# Antibody swaps against CyaY

A tryptophan lies on the β-sheet of CyaY, offering a broad aromatic surface to an approaching antibody. Our target is this iron-sulfur cluster assembly protein from a Betaproteobacteria bacterium, and the binder is an antibody Fv. Every structure and binding effect here is computed, not measured.

Target sequence: MTETEFLDRAATVWDAIERKVDAWSRNDDTEVESGRHGPVLELEFPSGRKLVLNLQTPMQQIWLASPRGAFHFGWREGAWIDTRSGLDFWKVFLEQASLEAGQRLADTD

Starting Fv: VH: EVQLVESGGDLVKPGGSLKLSCAASGFTFSDYHMSWVRQTPDKRLEWVATIFDEEGYIYYPDTVKGRFTISRDNAKNTLYLQMSSLKSEDTAMYYCTRDHWGSPDRLNMMSYWGQGTSVTVSS VL: NIMMTQSPSSLAVSAGEKVTMNCKSSQSLLYGYFGGNFLAWYQQKPGQSPKLLIYWVSRRASGVPDRFTGSGSGTDFTLTISSVQTEDLAVYYCHQYDNSGRWTFGGGTKLEIK

Structure prediction before any mutation:
């Protein structure tokens, strides 16, 4: 995968996250604040706890950090897959976000 | 607590070689990108080398490429800088650093610097 | 390569005064489709190692007093100290990371207290 392809795929992920955050505000009554800082996307939940996403462009990975740990996702067979657990990015992300929100968050755009 | 302790700085003649070490403690060393940054006598900071948590990803500026080699031993929690073909412009304080934005410490994004080790290249 | 230029190179002020120092990059630090900027400020007191002061342009690192404020976007960035204290005697460096593993520092601004 080229660096341009990596960045294009990662941009799709960032955009999808922001759409989900907006939907959570409308449909799940959960006010999550998002902010972009170069390669970093920070999500702050009402508790003040955070999820941090970080581009690791030289490794072509997306990193997710939560209060419980860190996950490293590479593009593999058409999906973002954690290099250690083999878990799908979206399943991990929604689980971690739901834990921070104290409720199950919908997988809607 | 995070600690980074550099050693191996010395007075060396031009064309000489020197190996610097950085002993790390207080964190899971293998999870972090590590860098060397030097401070020249005029107080300018210059990036020297970066090694990712996977040894295959190593980066240098052109000023040291081909002369310096960064490496790490994760079993010993130690970062190294092998310097060769030393020049007078390599005279500096050499700092070991942990990447402040790529940290699995997820919430703090903090940069850690050692105390430095002094290298002087002089006839 | 991105070059970082700091100004002034040095200044001296009395305790309690407001100080502003500038950092300019040779290229925009806006991060393409992702947006935002990745710029940091470091403080180095005499005889000490550099210490992270500000990251993500304006976010104070843990333990950094409110008198330190970072701002800017694109090519022009500013560090402001609203009321200088005697312990603020240091050299201040701006720093950017281009996400390809390259670090670039400004030449520093030396702050002296009269």
């Amino acid at each position: 995968m080229t660096e341009t392809e990596f960045l294009d795929r990662a941009a799709t992920v960032w955009d999808a996250i922001e759409r989900k955050v907006d939907a959570w505000s409308r449909n799940d009554d959960t006010e999550v604040e998002s902010g972009r800082h170069g390669p970093v996307l920070e999500l702050e939940f009402p508790s003040g706890r955070k999820l941090v996403l970080n581009l690791q462009t030289p490794m072509q990975q997306i990193w997710l950090a939560s209060p419980r740990g860190a996950f490293h996702f590479g593009w593999r067979e058409g999906a973002w897959i954690d290099t250690r657990s083999g878990l799908d990015f979206w399943k991990v992300f929604l689980e971690q976000a739901s834990l921070e929100a104290g409720q199950r968050l919908a997988d809607t755009d | 607590e995070v600690q980074l302790v550099e050693s191996g700085g010395d007075l060396v003649k031009p064309g000489g070689s020197l190996k610097l070490s950085c002993a790390a403690s207080g964190f899971t060393f293998s999870d972090y990108h590590m860098s060397w940054v030097r401070q020249t006598p005029d107080k300018r900071l210059e990036w020297v080398a970066t090694i990712f948590d996977e040894e295959g990803y190593i980066y240098y500026p052109d000023t040291v490429k081909g002369r310096f080699t960064i490496s790490r031993d994760n079993a010993k929690n130690t970062l190294y800088l092998q310097m060769s073909s030393l020049k007078s412009e390599d005279t500096a304080m050499y700092y070991c650093t942990r990447d402040h934005w790529g940290s699995p410490d997820r919430l703090n994004m903090m940069s850690y610097w050692g105390q430095g080790t002094s290298v002087t290249v002089s006839s | 390569n991105i070059m970082m230029t700091q100004s002034p190179s040095s200044l001296a002020v009395s305790a309690g005064e407001k100080v502003t120092m500038n950092c300019k990059s040779s290229q925009s630090l806006l991060y393409g489709y992702f947006g935002g900027n990745f710029l940091a400020w470091y403080q180095q007191k005499p005889g000490q190692s550099p210490k992270l002061l500000i990251y993500w342009v304006s976010r104070r690192a843990s333990g950094v007093p409110d008198r330190f404020t970072g701002s800017g976007s694109g090519t022009d960035f500013t560090l402001t100290i609203s009321s200088v204290q005697t312990e603020d005697l240091a050299v201040y460096y701006c720093h950017q990371y281009d996400n390809s593993g390259r670090w670039t520092f400004g030449g520093g601004t030396k702050l002296e207290i009269k």

HC and LC mark the antibody's heavy and light chains, each numbered sequentially. Residues without a chain label belong to the target.

At the start, the tryptophan, W63, meets HC H33 and HC D53, while CDR-H2 covers P58 and M59. On the light-chain side, LC F34 rests against L7, A10, A11, W14 and L55. Each mutant is compared with the incumbent, the best design so far.

## HC E54L

The calculation disfavors HC E54L. The glutamate in CDR-H2 lies against M59, and leucine might seem a natural partner for methionine. Yet the mutant cannot be placed reliably on the target, which suggests that this position needs its polar character. The incumbent stays.

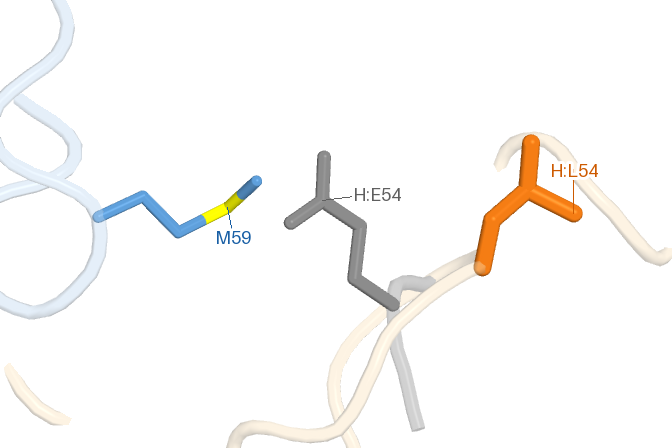
HC E54L near target M59, with the mutant overlaid on the earlier pose; in close-ups, the old side chain is gray, the new one orange and target residues blue. Each close-up shows one of several predicted models, with close polar atoms joined by dashes; the text counts only contacts that most of the models share.

## LC Y31S

LC Y31S makes little difference to the calculation and is not kept. The CDR-L1 tyrosine covers G38 and P39, whereas serine finds no lasting partner. Backbone hydrogen bonds to R36, G38 and N54 disappear, but LC Y33 gains contact with W14 and new hydrogen bonds to A11 and R36. These gains may offset the losses.

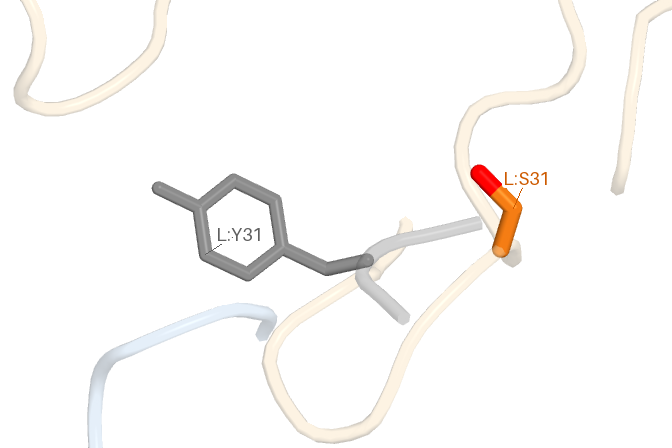
LC Y31S, with the old binder overlaid on the new pose and no target residue close enough to draw.

## HC H33Y, HC R106S and LC Y33F

Together, HC H33Y, HC R106S and LC Y33F are strongly disfavored. In the incumbent, HC H33 hydrogen-bonds to Q56 and touches W63, HC R106 lies along S66 and P67, and LC Y33 meets A11 and R36. The mutant has no dependable pose, so we cannot tell which swap does the damage. None is retained.

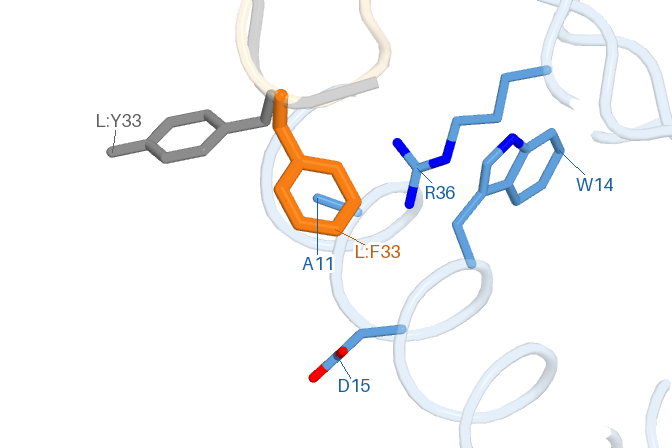
LC Y33F with target A11, W14, D15 and R36.

## HC R106L and LC S100Y

The calculation favors HC R106L with LC S100Y, and this mutant becomes the incumbent. In CDR-H3, arginine gives up its hydrogen bond to the P67 backbone, and leucine settles against V52, a hydrophobic partner on the sheet. In CDR-L3, serine only grazes P58, while tyrosine reaches E3, T57 and P58 and hydrogen-bonds to E3. Both changes make chemical sense, but their contributions cannot be separated.

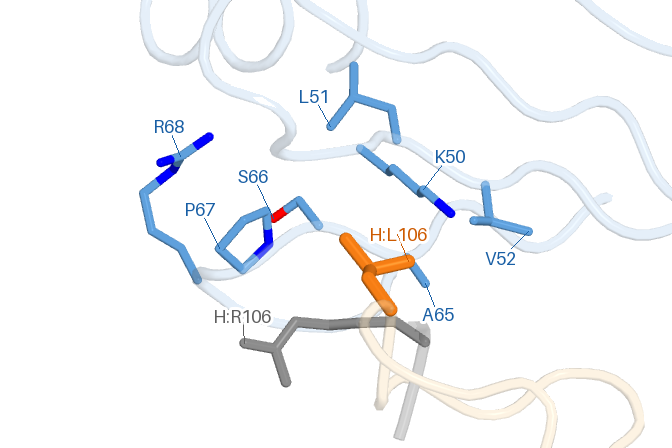
HC R106L with target K50, L51, V52, A65, S66, P67 and R68.

## HC S111D

HC S111D is heavily disfavored by the calculation and is dropped. This CDR-H3 serine has no persistent contact with CyaY, yet the mutant yields no trustworthy pose. Contacts do not explain the result; perhaps the added charge disturbs the loop's shape.

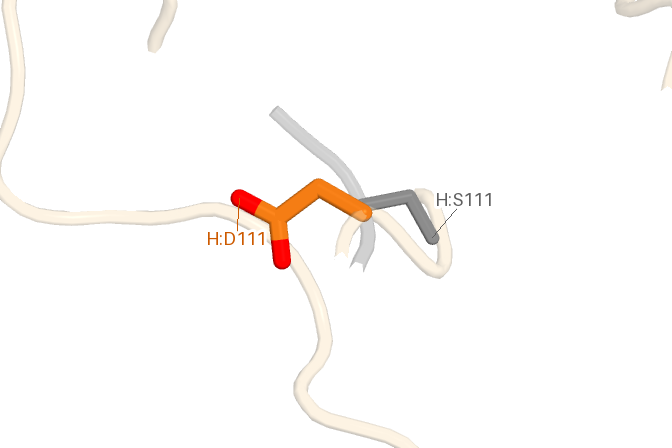
HC S111D, with no target residue close enough to draw.

## HC Y57F and LC F38R

Pairing HC Y57F with LC F38R gives a disfavored mutant, so the incumbent holds. Phenylalanine at HC 57 preserves the contacts with P58 and M59. Arginine at LC 38, however, loses the ring's contact with P39. Nearby, LC Y33 lets go of A11 and D15, although other LC residues gain contacts. The arginine is the likelier cause, but it is not tested alone.

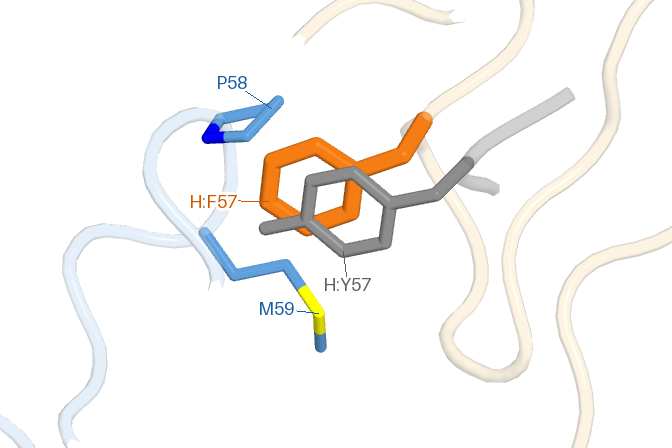
HC Y57F with target P58 and M59.

## LC Y33K and LC W56Y

The calculation is about indifferent to LC Y33K plus LC W56Y, and neither is kept. Lysine stays against A11 but trades hydrogen bonds with D15 and R36 for a salt bridge to D8. In CDR-L2, the smaller ring retains H37 and V40 but loses E42. A gain at one position could be masking a loss at the other.

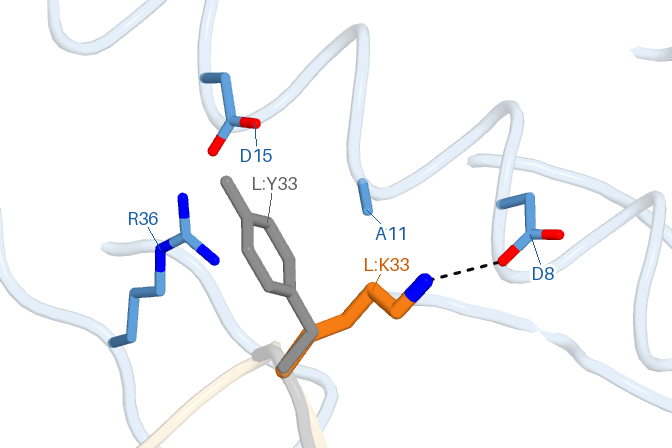
LC Y33K with target D8, A11, D15 and R36.

## LC Y33R

LC Y33R is favored and gives the new incumbent. Arginine keeps the contact with A11 while losing the hydrogen bonds to D15 and R36, and LC F38 gains V40. These contacts alone hardly explain the improvement. A positive charge plausibly suits a helix bearing D8 and D15, although no salt bridge appears in this mutant.

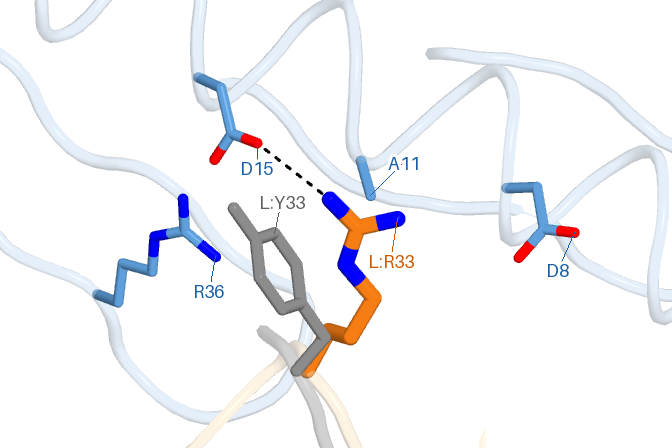
LC Y33R with target D8, A11, D15 and R36.

## HC D53I, HC M110K and LC N99D

The combination of HC D53I, HC M110K and LC N99D is favored by the calculation, and all three carry forward. Isoleucine replaces a carboxylate beside W63 and also reaches M59, a sensible match for two nonpolar side chains. LC D99 keeps the hydrogen bond to T57 and now nestles against that residue, while LC Y31 gains G38. HC 110 makes no stable target contact before or after. Credit belongs to the set as a whole.

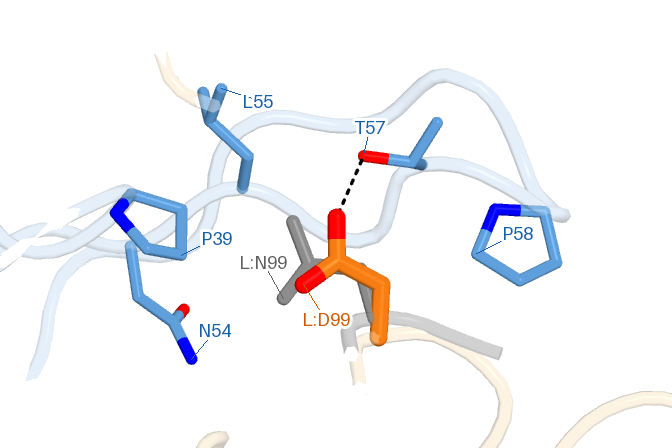
LC N99D with target P39, N54, L55, T57 and P58.

## HC E54D

HC E54D is neither favored nor disfavored, so glutamate stays. In the incumbent it touches M59 and hydrogen-bonds to Q61; the shorter aspartate keeps only M59. That hydrogen bond therefore seems dispensable. Given the earlier leucine result, polarity or charge may matter more here than reach.

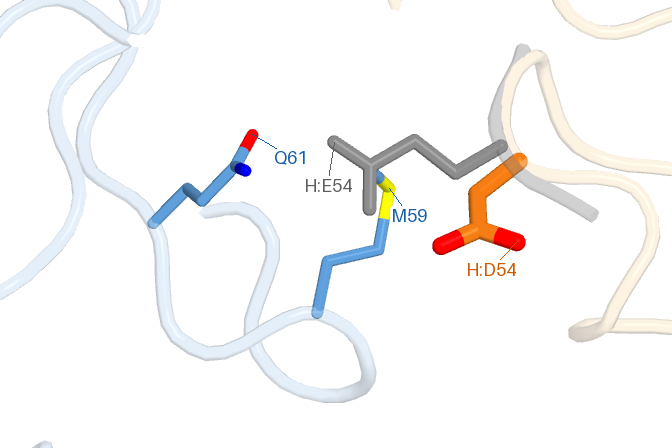
HC E54D with target M59 and Q61.

## LC L30S

With LC L30S, the calculation is essentially unmoved, and the incumbent remains. Neither side chain engages CyaY consistently, which probably explains why this CDR-L1 position tolerates the swap.

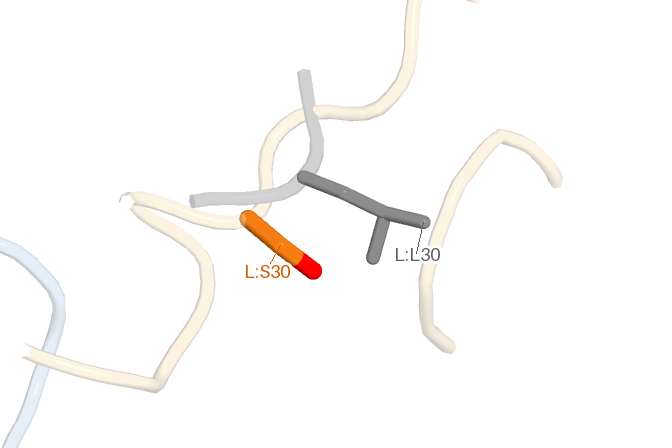
LC L30S, with no target residue close enough to draw.

## HC E54D and HC S111D

The calculation strongly disfavors HC E54D combined with HC S111D. No reliable pose emerges to show what becomes of the M59 and Q61 contacts. Since HC E54D alone is neutral and HC S111D alone is damaging, the latter is the probable cause. The pair is discarded.

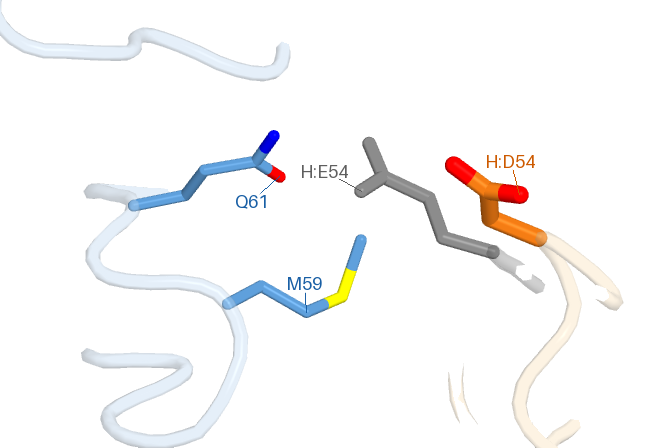
HC E54D, from the double mutant, with target M59 and Q61.

## HC E54D, HC G56S and HC S111D

The mutant carrying HC E54D, HC G56S and HC S111D is sharply disfavored and set aside. The CDR-H2 glycine has no regular target partner, and the mutant's placement is again uncertain. Serine at HC 56 fails to rescue the two aspartates, but its own effect remains unknown.

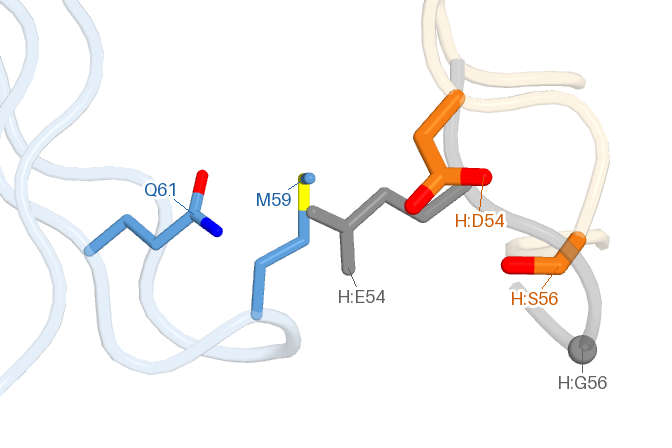
HC E54D and HC G56S with target M59 and Q61.

## HC L107S and LC Y100E

HC L107S with LC Y100E is disfavored, leaving the incumbent in place. The CDR-H3 leucine fits among K50, L51, V52, A65, S66 and P67, and serine loses this whole patch. Glutamate at LC 100 forfeits the hydrogen bond to E3 and only brushes P58. LC D99 also loses its bond to T57 and sits near the like-charged E3. Lost packing and charge repulsion may both contribute.

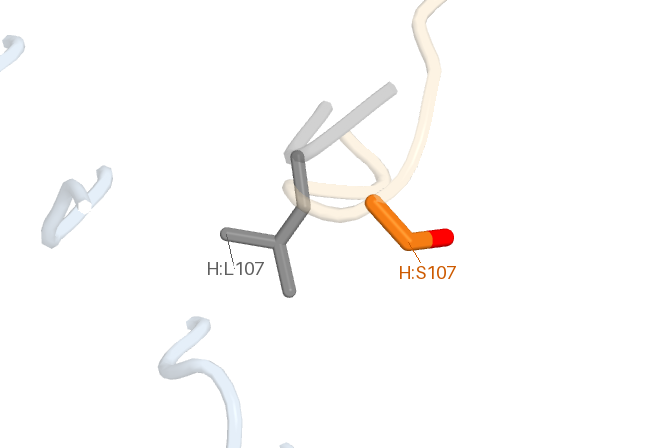
HC L107S, with the old binder overlaid on the new pose and no target residue close enough to draw.

## The resulting design

The best design carries HC D53I, HC R106L, HC M110K, LC Y33R, LC N99D and LC S100Y. The calculation favors it over the start by a wide margin and predicts its interface with confidence. In this model, LC R33 touches L7 and forms a salt bridge with D8.

Final Fv: VH: EVQLVESGGDLVKPGGSLKLSCAASGFTFSDYHMSWVRQTPDKRLEWVATIFIEEGYIYYPDTVKGRFTISRDNAKNTLYLQMSSLKSEDTAMYYCTRDHWGSPDLLNMKSYWGQGTSVTVSS VL: NIMMTQSPSSLAVSAGEKVTMNCKSSQSLLYGRFGGNFLAWYQQKPGQSPKLLIYWVSRRASGVPDRFTGSGSGTDFTLTISSVQTEDLAVYYCHQYDDYGRWTFGGGTKLEIK

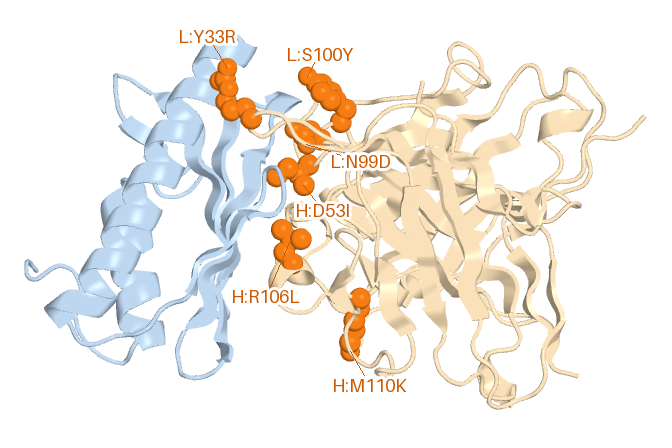
The final complex, with the target pale blue, the binder pale orange and side chains that differ from the start as orange spheres.

## What CyaY wants from a binder

The predictions favor nonpolar side chains against the sheet: leucines at HC 106 and HC 107 around V52, and isoleucine at HC 53 beside M59 and W63. Aromatic rings cover the neighboring surfaces, with HC F52 and HC Y57 over P58 and M59, and LC F34 against W14. Much of this evidence comes from combined swaps or from positions never varied alone.

Around those patches, the favored design uses arginine at LC 33 near D8, tyrosine at LC 100 for E3, and hydrogen bonds from LC D99 to T57 and HC H33 to Q56. Salt bridges join HC D31 to R84 and LC R59 to E42.

The predictions favor keeping HC 54 acidic and, more tentatively, LC 38 aromatic. They argue against shrinking HC L107 while adding an acid at LC 100. Most consistently, they disfavor aspartate at HC 111, even though the serine there has no lasting contact with the target.